Scientist: This site on a Microbacterium PqqD family protein presents a strand edge that needs hydrogen bonds, beside helices that mix greasy and charged side chains. How can one minibinder satisfy both?

The target is: MTHSTPVWQRSPGIGWTRDGSTAYIALPARMTPFAVIRLSDVGVAIWELIDGLRDEDEIVSEIVRVWEADEADVRPTVASFIDALATKGVVQPSDG

The starting binder is: MLIIEKEKGKYKIKVERRKENGKIIQKTTLYILSPKFKYPVFIEIINIFDSEEEADEYLEEFL

Structure prediction before any mutation:
């Protein structure tokens, strides 16, 4: 499979759980003092799509379809969301 | 207690801190700035530190 952008995956060893319309991600101690990340409802949807099988374009497409939103609105939001999580080390590029 | 509320790049950042049982509980909320997207998208980071000094060191990542 050929992608124009990286395929994204949730980082190995990261624990998380969904609680209704939110989710909690536990950060390993090596990354930061004790930390938990909580995601907004759209954030949970994006997080679940970061599954090692989808690049950013594919993630954007699913959010557009499911949330019935305009791609021009979704694309920068997904890009910023992924960047924020990658900076915290909870998502990373995959070779597919 | 609100410590920081500012925009930095593509985020609005809000940091709140409270002291509980000798520990510092700090909540950092990164709001994704997308004026056209109608749904709020945020990432909320909750830390527990042993001291305000440790919490302040963490904040340098957002300054």
């Amino acid at each position: 499979m050929t992608h124009s952008t990286p395929v994204w995956q949730r980082s190995p060893g990261i624990g998380w759980t969904r609680d209704g319309s939110t989710a909690y991600i536990a950060l390993p101690a090596r990354m930061t003092p004790f930390a938990v990340i909580r995601l907004s409802d759209v954030g949970v949807a994006i997080w679940e799509l970061i599954d090692g099988l989808r690049d950013e374009d594919e993630i954007v497409s699913e959010i557009v379809r499911v949330w019935e939103a305009d791609e021009a609105d979704v694309r920068p939001t997904v890009a910023s969301f992924i960047d924020a999580l990658a900076t915290k080390g909870v998502v990373q590029p995959s070779d597919g | 207690m609100l410590i920081i509320e500012k925009e930095k790049g593509k985020y609005k950042i809000k940091v709140e801190r409270r002291k509980e049982n000798g520990k510092i509980i700090q909540k950092t909320t990164l709001y994704i700035l997308s004026p056209k997207f109608k749904y709020p998208v945020f990432i909320e980071i909750i830390n527990i530190f042993d001291s305000e000094e440790e919490a302040d060191e963490y904040l340098e990542e957002f300054l």

Colleague: We can compare each design with the best so far, the reference, beginning with that binder. All structures and binding outcomes here are computed, not measured.

Scientist: How does the binder with phenylalanine 37 to methionine and valine 41 to phenylalanine compare in affinity?

Colleague: It is predicted to fall short of the reference. In a binder loop, Phe37 lies against target Val42, Ala69, Asp73 and Val74, while Met37 finds no lasting partner. On the binder's pairing strand, Phe41 reaches target Ile46 but loses Phe81, so the ring may fit less well than valine.

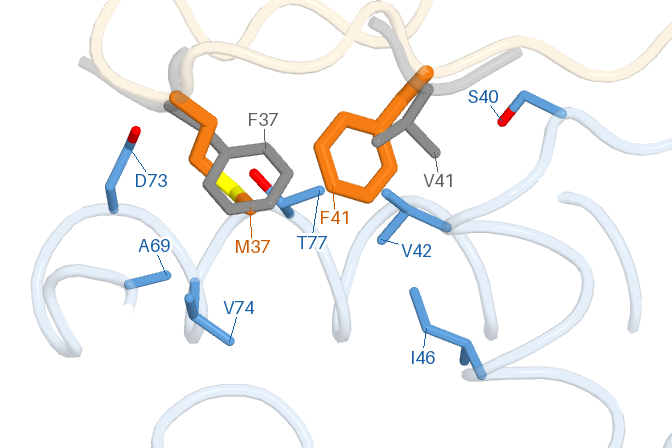
Valine 41 to phenylalanine and phenylalanine 37 to methionine near target Val42, Ile46 and Thr77, with old side chains gray, new ones orange and the target blue. Dashes in these pictures mark polar contacts in a single prediction; only those that persist from model to model count as bonds in the text.

Scientist: Do glutamate 44 to glutamine and phenylalanine 62 to aspartate make the binder stickier?

Colleague: No, about equally sticky in the prediction. Gln44 trades a salt bridge with target Arg38 for a hydrogen bond and keeps the backbone pairing. On the binder's helix, Asp62 gains a salt bridge to target Lys88 as Glu61 loses its own, perhaps an even exchange.

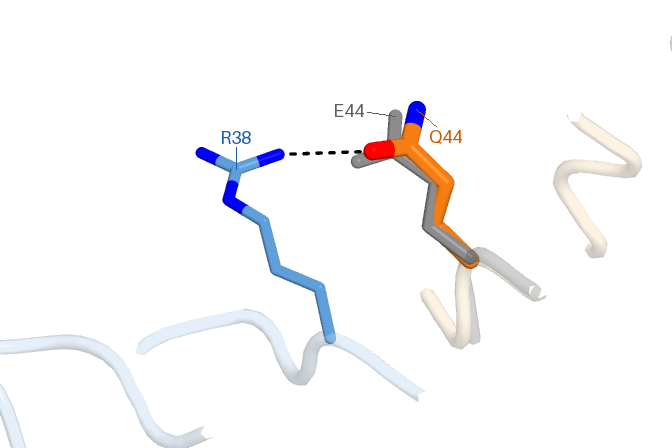
Glutamate 44 to glutamine beside target Arg38.

Scientist: How would isoleucine 45 to methionine and isoleucine 46 to tyrosine change engagement?

Colleague: They leave modelled engagement unchanged. Position 45 shifts its packing from target Lys88 to Ile37. Tyr46 rests against target Val36 and keeps their backbone hydrogen bond, which needs no particular side chain.

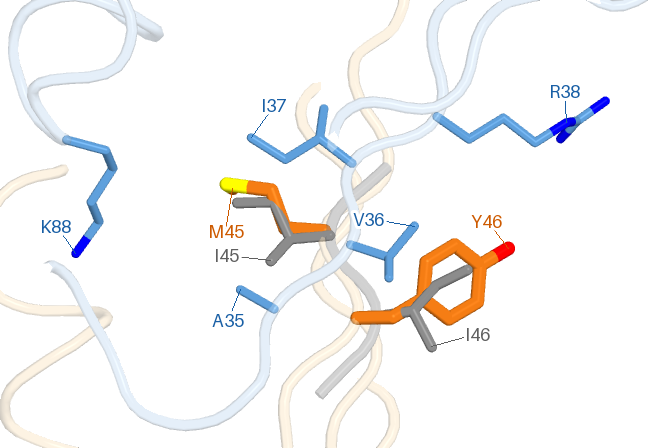
Isoleucine 45 to methionine and isoleucine 46 to tyrosine near target Val36, Ile37 and Lys88.

Scientist: Should isoleucine 32 to threonine and tyrosine 39 to isoleucine go into affinity maturation?

Colleague: No, they are predicted to undermine binding. Ile32 covers target Thr77 and Ser80, whereas the smaller threonine only grazes Thr77. Ile39 gives up the tyrosine's contacts with target Val42 and Trp67, and binder Lys10 loses its salt bridge to target Asp83. Lost packing at either position could be responsible.

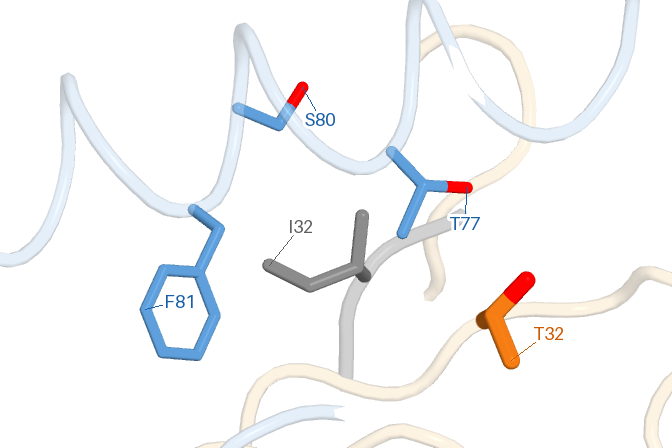
Isoleucine 32 to threonine near target Thr77, Ser80 and Phe81.

Scientist: Might phenylalanine 37 to methionine with phenylalanine 62 to asparagine bind more poorly?

Colleague: No, similar binding is expected. Met37 merely brushes target Val42, and Asn62 loses a marginal contact with target Lys88. The ring at 37 seems dispensable, which casts suspicion on Phe41 in the first design without isolating it.

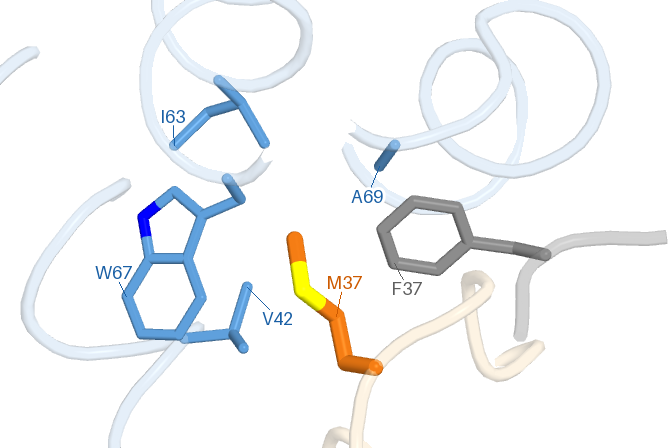
Phenylalanine 37 to methionine near target Val42 and Ala69, with the old binder laid onto the new pose.

Scientist: How does lysine 10 to glutamine with isoleucine 46 to tryptophan compare with the reference?

Colleague: Its predicted affinity matches closely. In its loop, Gln10 gives up the salt bridge to target Asp83 but hydrogen-bonds to target Ser80, which may compensate. Trp46 preserves the backbone bond to target Val36 despite its bulk.

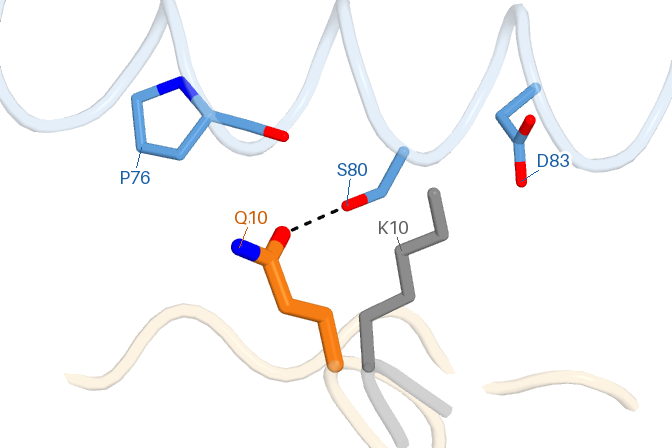
Lysine 10 to glutamine near target Ser80 and Asp83.

Scientist: Is the binder stickier with phenylalanine 42 to histidine and glutamate 61 to tryptophan?

Colleague: No, it is modelled as about equally sticky. His42 loses the backbone bonds and packing with target Ser40, and Trp61 cannot keep the salt bridge to target Lys88. The contacts do not explain why this costs so little.

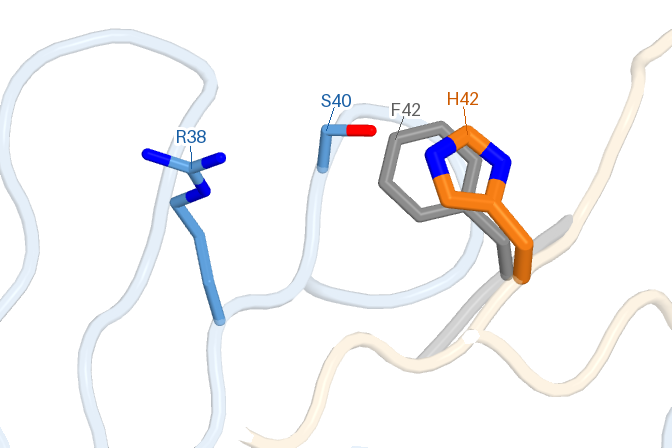
Phenylalanine 42 to histidine near target Arg38 and Ser40.

Scientist: What do glutamate 7 to isoleucine and phenylalanine 62 to tyrosine do to engagement?

Colleague: They strengthen predicted engagement, and both carry forward in the new reference. Phe62 hardly reaches target Lys88, but tyrosine adds a hydroxyl and hydrogen-bonds to it. Binder Tyr58 loses its own bond to that lysine and settles against target Pro33. Position 7 has no stable target contact either way, yet isoleucine may favor its strand, so neither mutation gets sole credit.

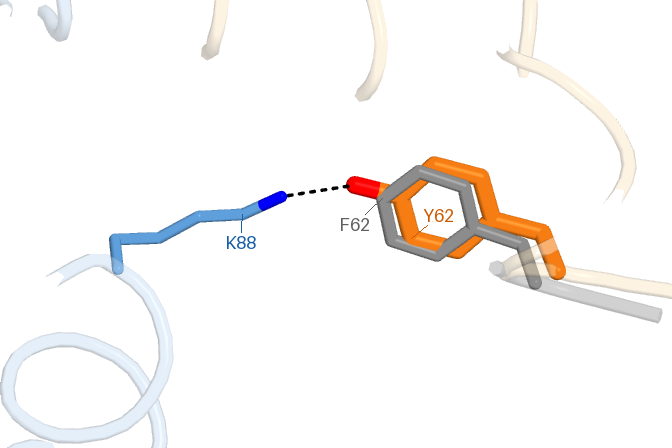
Phenylalanine 62 to tyrosine beside target Lys88.

Scientist: Do tyrosine 11 to serine and phenylalanine 49 to leucine belong in affinity maturation?

Colleague: No, they seem to undermine computed binding. Tyr11 lies against target Ser80 and Ala84 and hydrogen-bonds to their backbone, and the short serine loses all of this. Leu49 still meets target Pro33, so the missing tyrosine is the likelier cause.

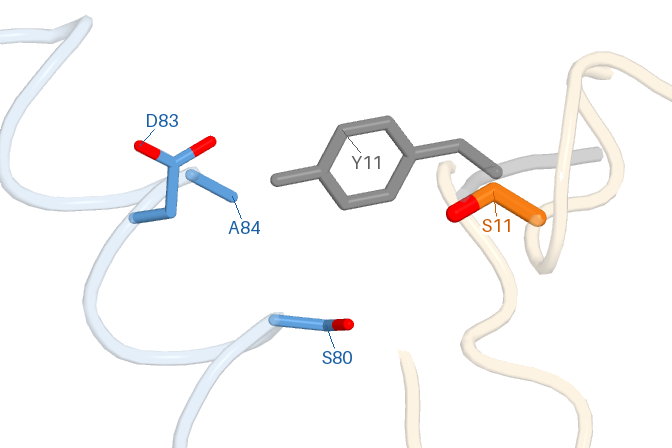
Tyrosine 11 to serine near target Ser80, Asp83 and Ala84.

Scientist: Would you expect poorer binding from phenylalanine 42 to leucine with isoleucine 48 to alanine?

Colleague: No, predicted binding is similar. Leu42 loses the bonds to target Ser40, as histidine does. Ala48 retains both backbone pairing and packing with target Phe34, suggesting that a small side chain suffices there.

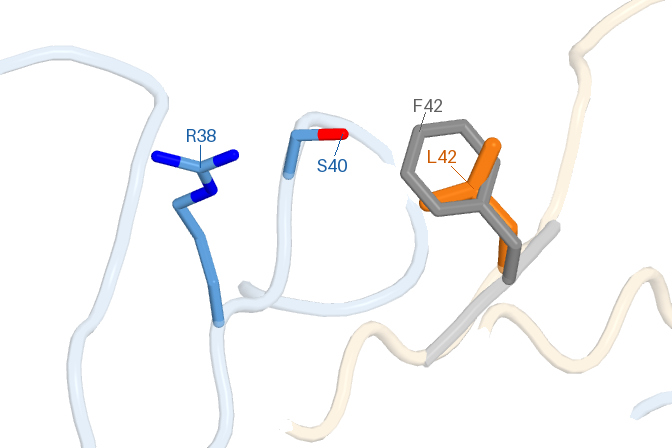
Phenylalanine 42 to leucine near target Arg38 and Ser40.

Scientist: Where does glutamate 44 to histidine with isoleucine 45 to leucine stand in affinity?

Colleague: It is predicted to fall far short of the reference. His44 hydrogen-bonds to target Arg38 but loses the salt bridge. Leu45 only skims its neighbors, including target Lys88, and binder Glu61 and Tyr62 both release that lysine. Since Gln44 is tolerated, lost charge alone seems an insufficient explanation.

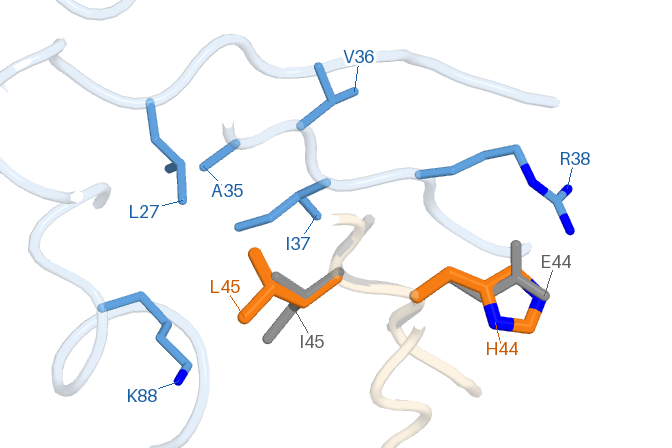
Glutamate 44 to histidine and isoleucine 45 to leucine near target Ile37, Arg38 and Lys88.

Scientist: Do glutamate 44 to tyrosine and asparagine 47 to phenylalanine make it stickier?

Colleague: No, far less sticky by prediction. Tyr44 keeps its pairing and packing with target Arg38, without the salt bridge. Phe47 replaces a hydrogen bond to target Thr32 with packing against target Ala35. Bulky rings may be poor substitutes for these polar groups, though their effects cannot be separated.

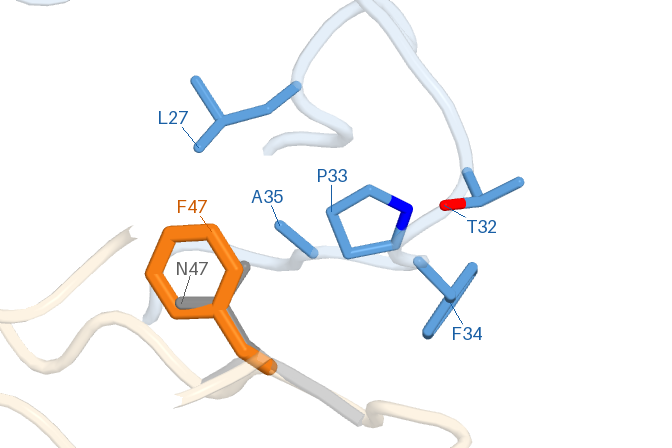
Asparagine 47 to phenylalanine near target Thr32 and Ala35.

Scientist: How would phenylalanine 42 to histidine with isoleucine 46 to tyrosine alter engagement?

Colleague: Computed engagement stays about the same. His42 again loosens from target Ser40, while Tyr46 holds the backbone bond to target Val36 and leans on target Arg38. Binder Glu61 and Tyr62 lose their bonds to target Lys88, so those appear not to be essential.

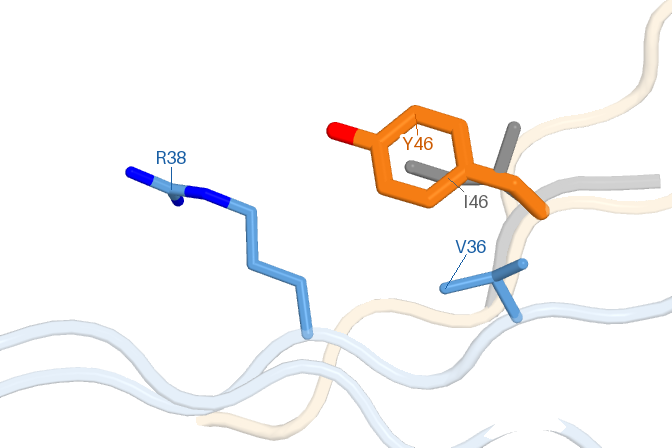
Isoleucine 46 to tyrosine near target Val36 and Arg38.

Scientist: Should maturation include isoleucine 32 to arginine and glutamate 44 to aspartate?

Colleague: No, they are predicted to undermine binding severely. No reliable bound arrangement emerges, so there are no new contacts to read. Arginine may be too long and charged for isoleucine's place against target Thr77 and Ser80, and aspartate may reach target Arg38 less easily than glutamate.

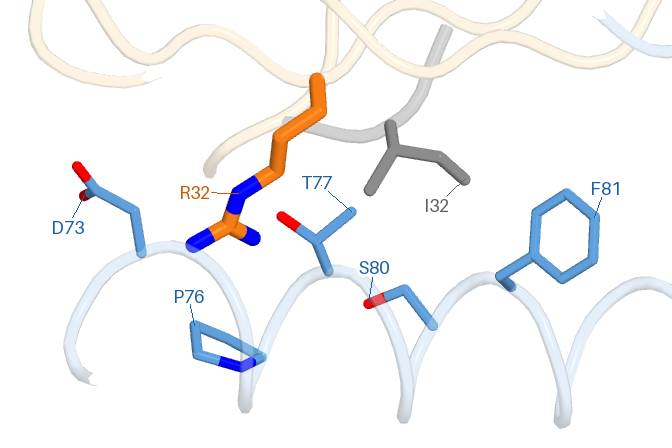
Isoleucine 32 to arginine with target Thr77, Ser80 and Phe81.

Scientist: Might phenylalanine 37 to glycine with tyrosine 39 to leucine bind more poorly?

Colleague: No, it is expected to bind better, and it becomes the reference. Gly37 gives up the ring's packing but makes a backbone hydrogen bond to target Asp73. Leu39 leaves target Trp67 and lies against target Val42, Val74 and Thr77, which Phe37 touches in the previous reference. Binder Ser34 switches its hydrogen bond from target Thr77 to Asp73, and binder Pro35 meets target Pro76. Glycine plausibly lets the loop reshape while leucine takes over the packing.

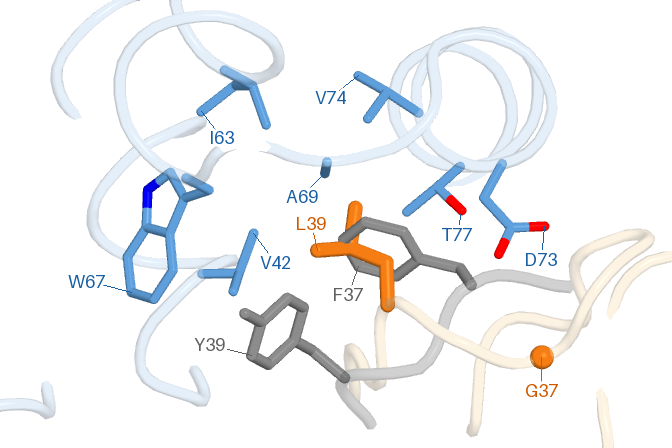
Tyrosine 39 to leucine and phenylalanine 37 to glycine near target Val42, Asp73, Val74 and Thr77.

Scientist: How does glutamate 16 to phenylalanine with isoleucine 48 to valine compare?

Colleague: It closely matches the reference in predicted affinity and is not carried forward. Strand position 16 has no persistent target contact with either side chain, and Val48 keeps the pairing and packing with target Phe34.

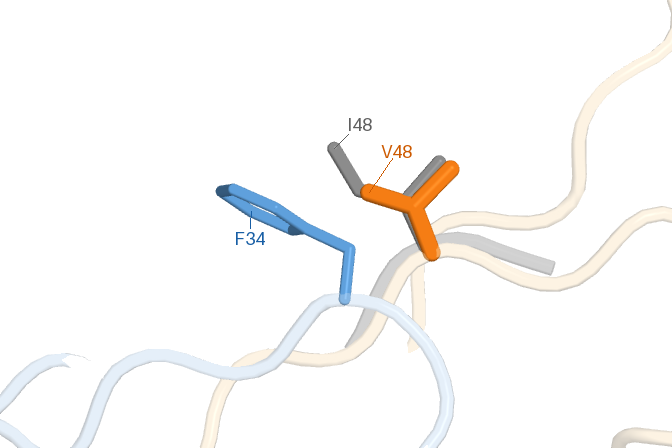
Isoleucine 48 to valine beside target Phe34.

Scientist: Which design is best overall?

Colleague: The one combining glutamate 7 to isoleucine, phenylalanine 37 to glycine, tyrosine 39 to leucine and phenylalanine 62 to tyrosine. It is predicted to bind far better than the start, with a confidently modelled interface.

Its sequence is: MLIIEKIKGKYKIKVERRKENGKIIQKTTLYILSPKGKLPVFIEIINIFDSEEEADEYLEEYL

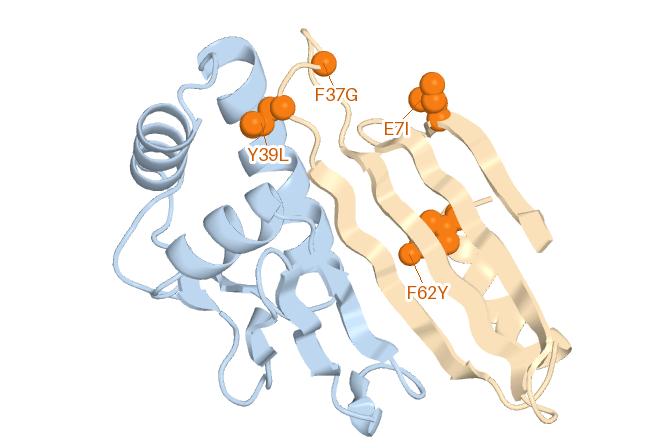
The whole final complex, with the target pale blue, the binder pale orange and side chains that differ from the start as orange spheres.

Scientist: So what does this target want from a binder?

Colleague: The predictions favor a strand whose positions 42, 44, 46 and 48 pair through the backbone with target Ser40, Arg38, Val36 and Phe34. Binder positions 42, 46 and 48 accept varied side chains, while 44 fares best as glutamate or glutamine. Aliphatic binder residues Ile32, Leu39, Val41 and Ile43 cover the patch around target Val42, Thr77 and Phe81, and binder Tyr11 anchors at target Ser80 and Ala84. Also favored is a loop combining Gly37 with Leu39 and offering hydrogen bonds to target Asp73. Polar partners for target Asp83 and Lys88 seem more negotiable.

The predictions argue against serine at binder position 11, threonine or arginine at 32, isoleucine at 39, phenylalanine at 41 or 47, leucine at 45, and histidine, tyrosine or aspartate at 44. Each comes paired with another mutation, so each remains only a suspect.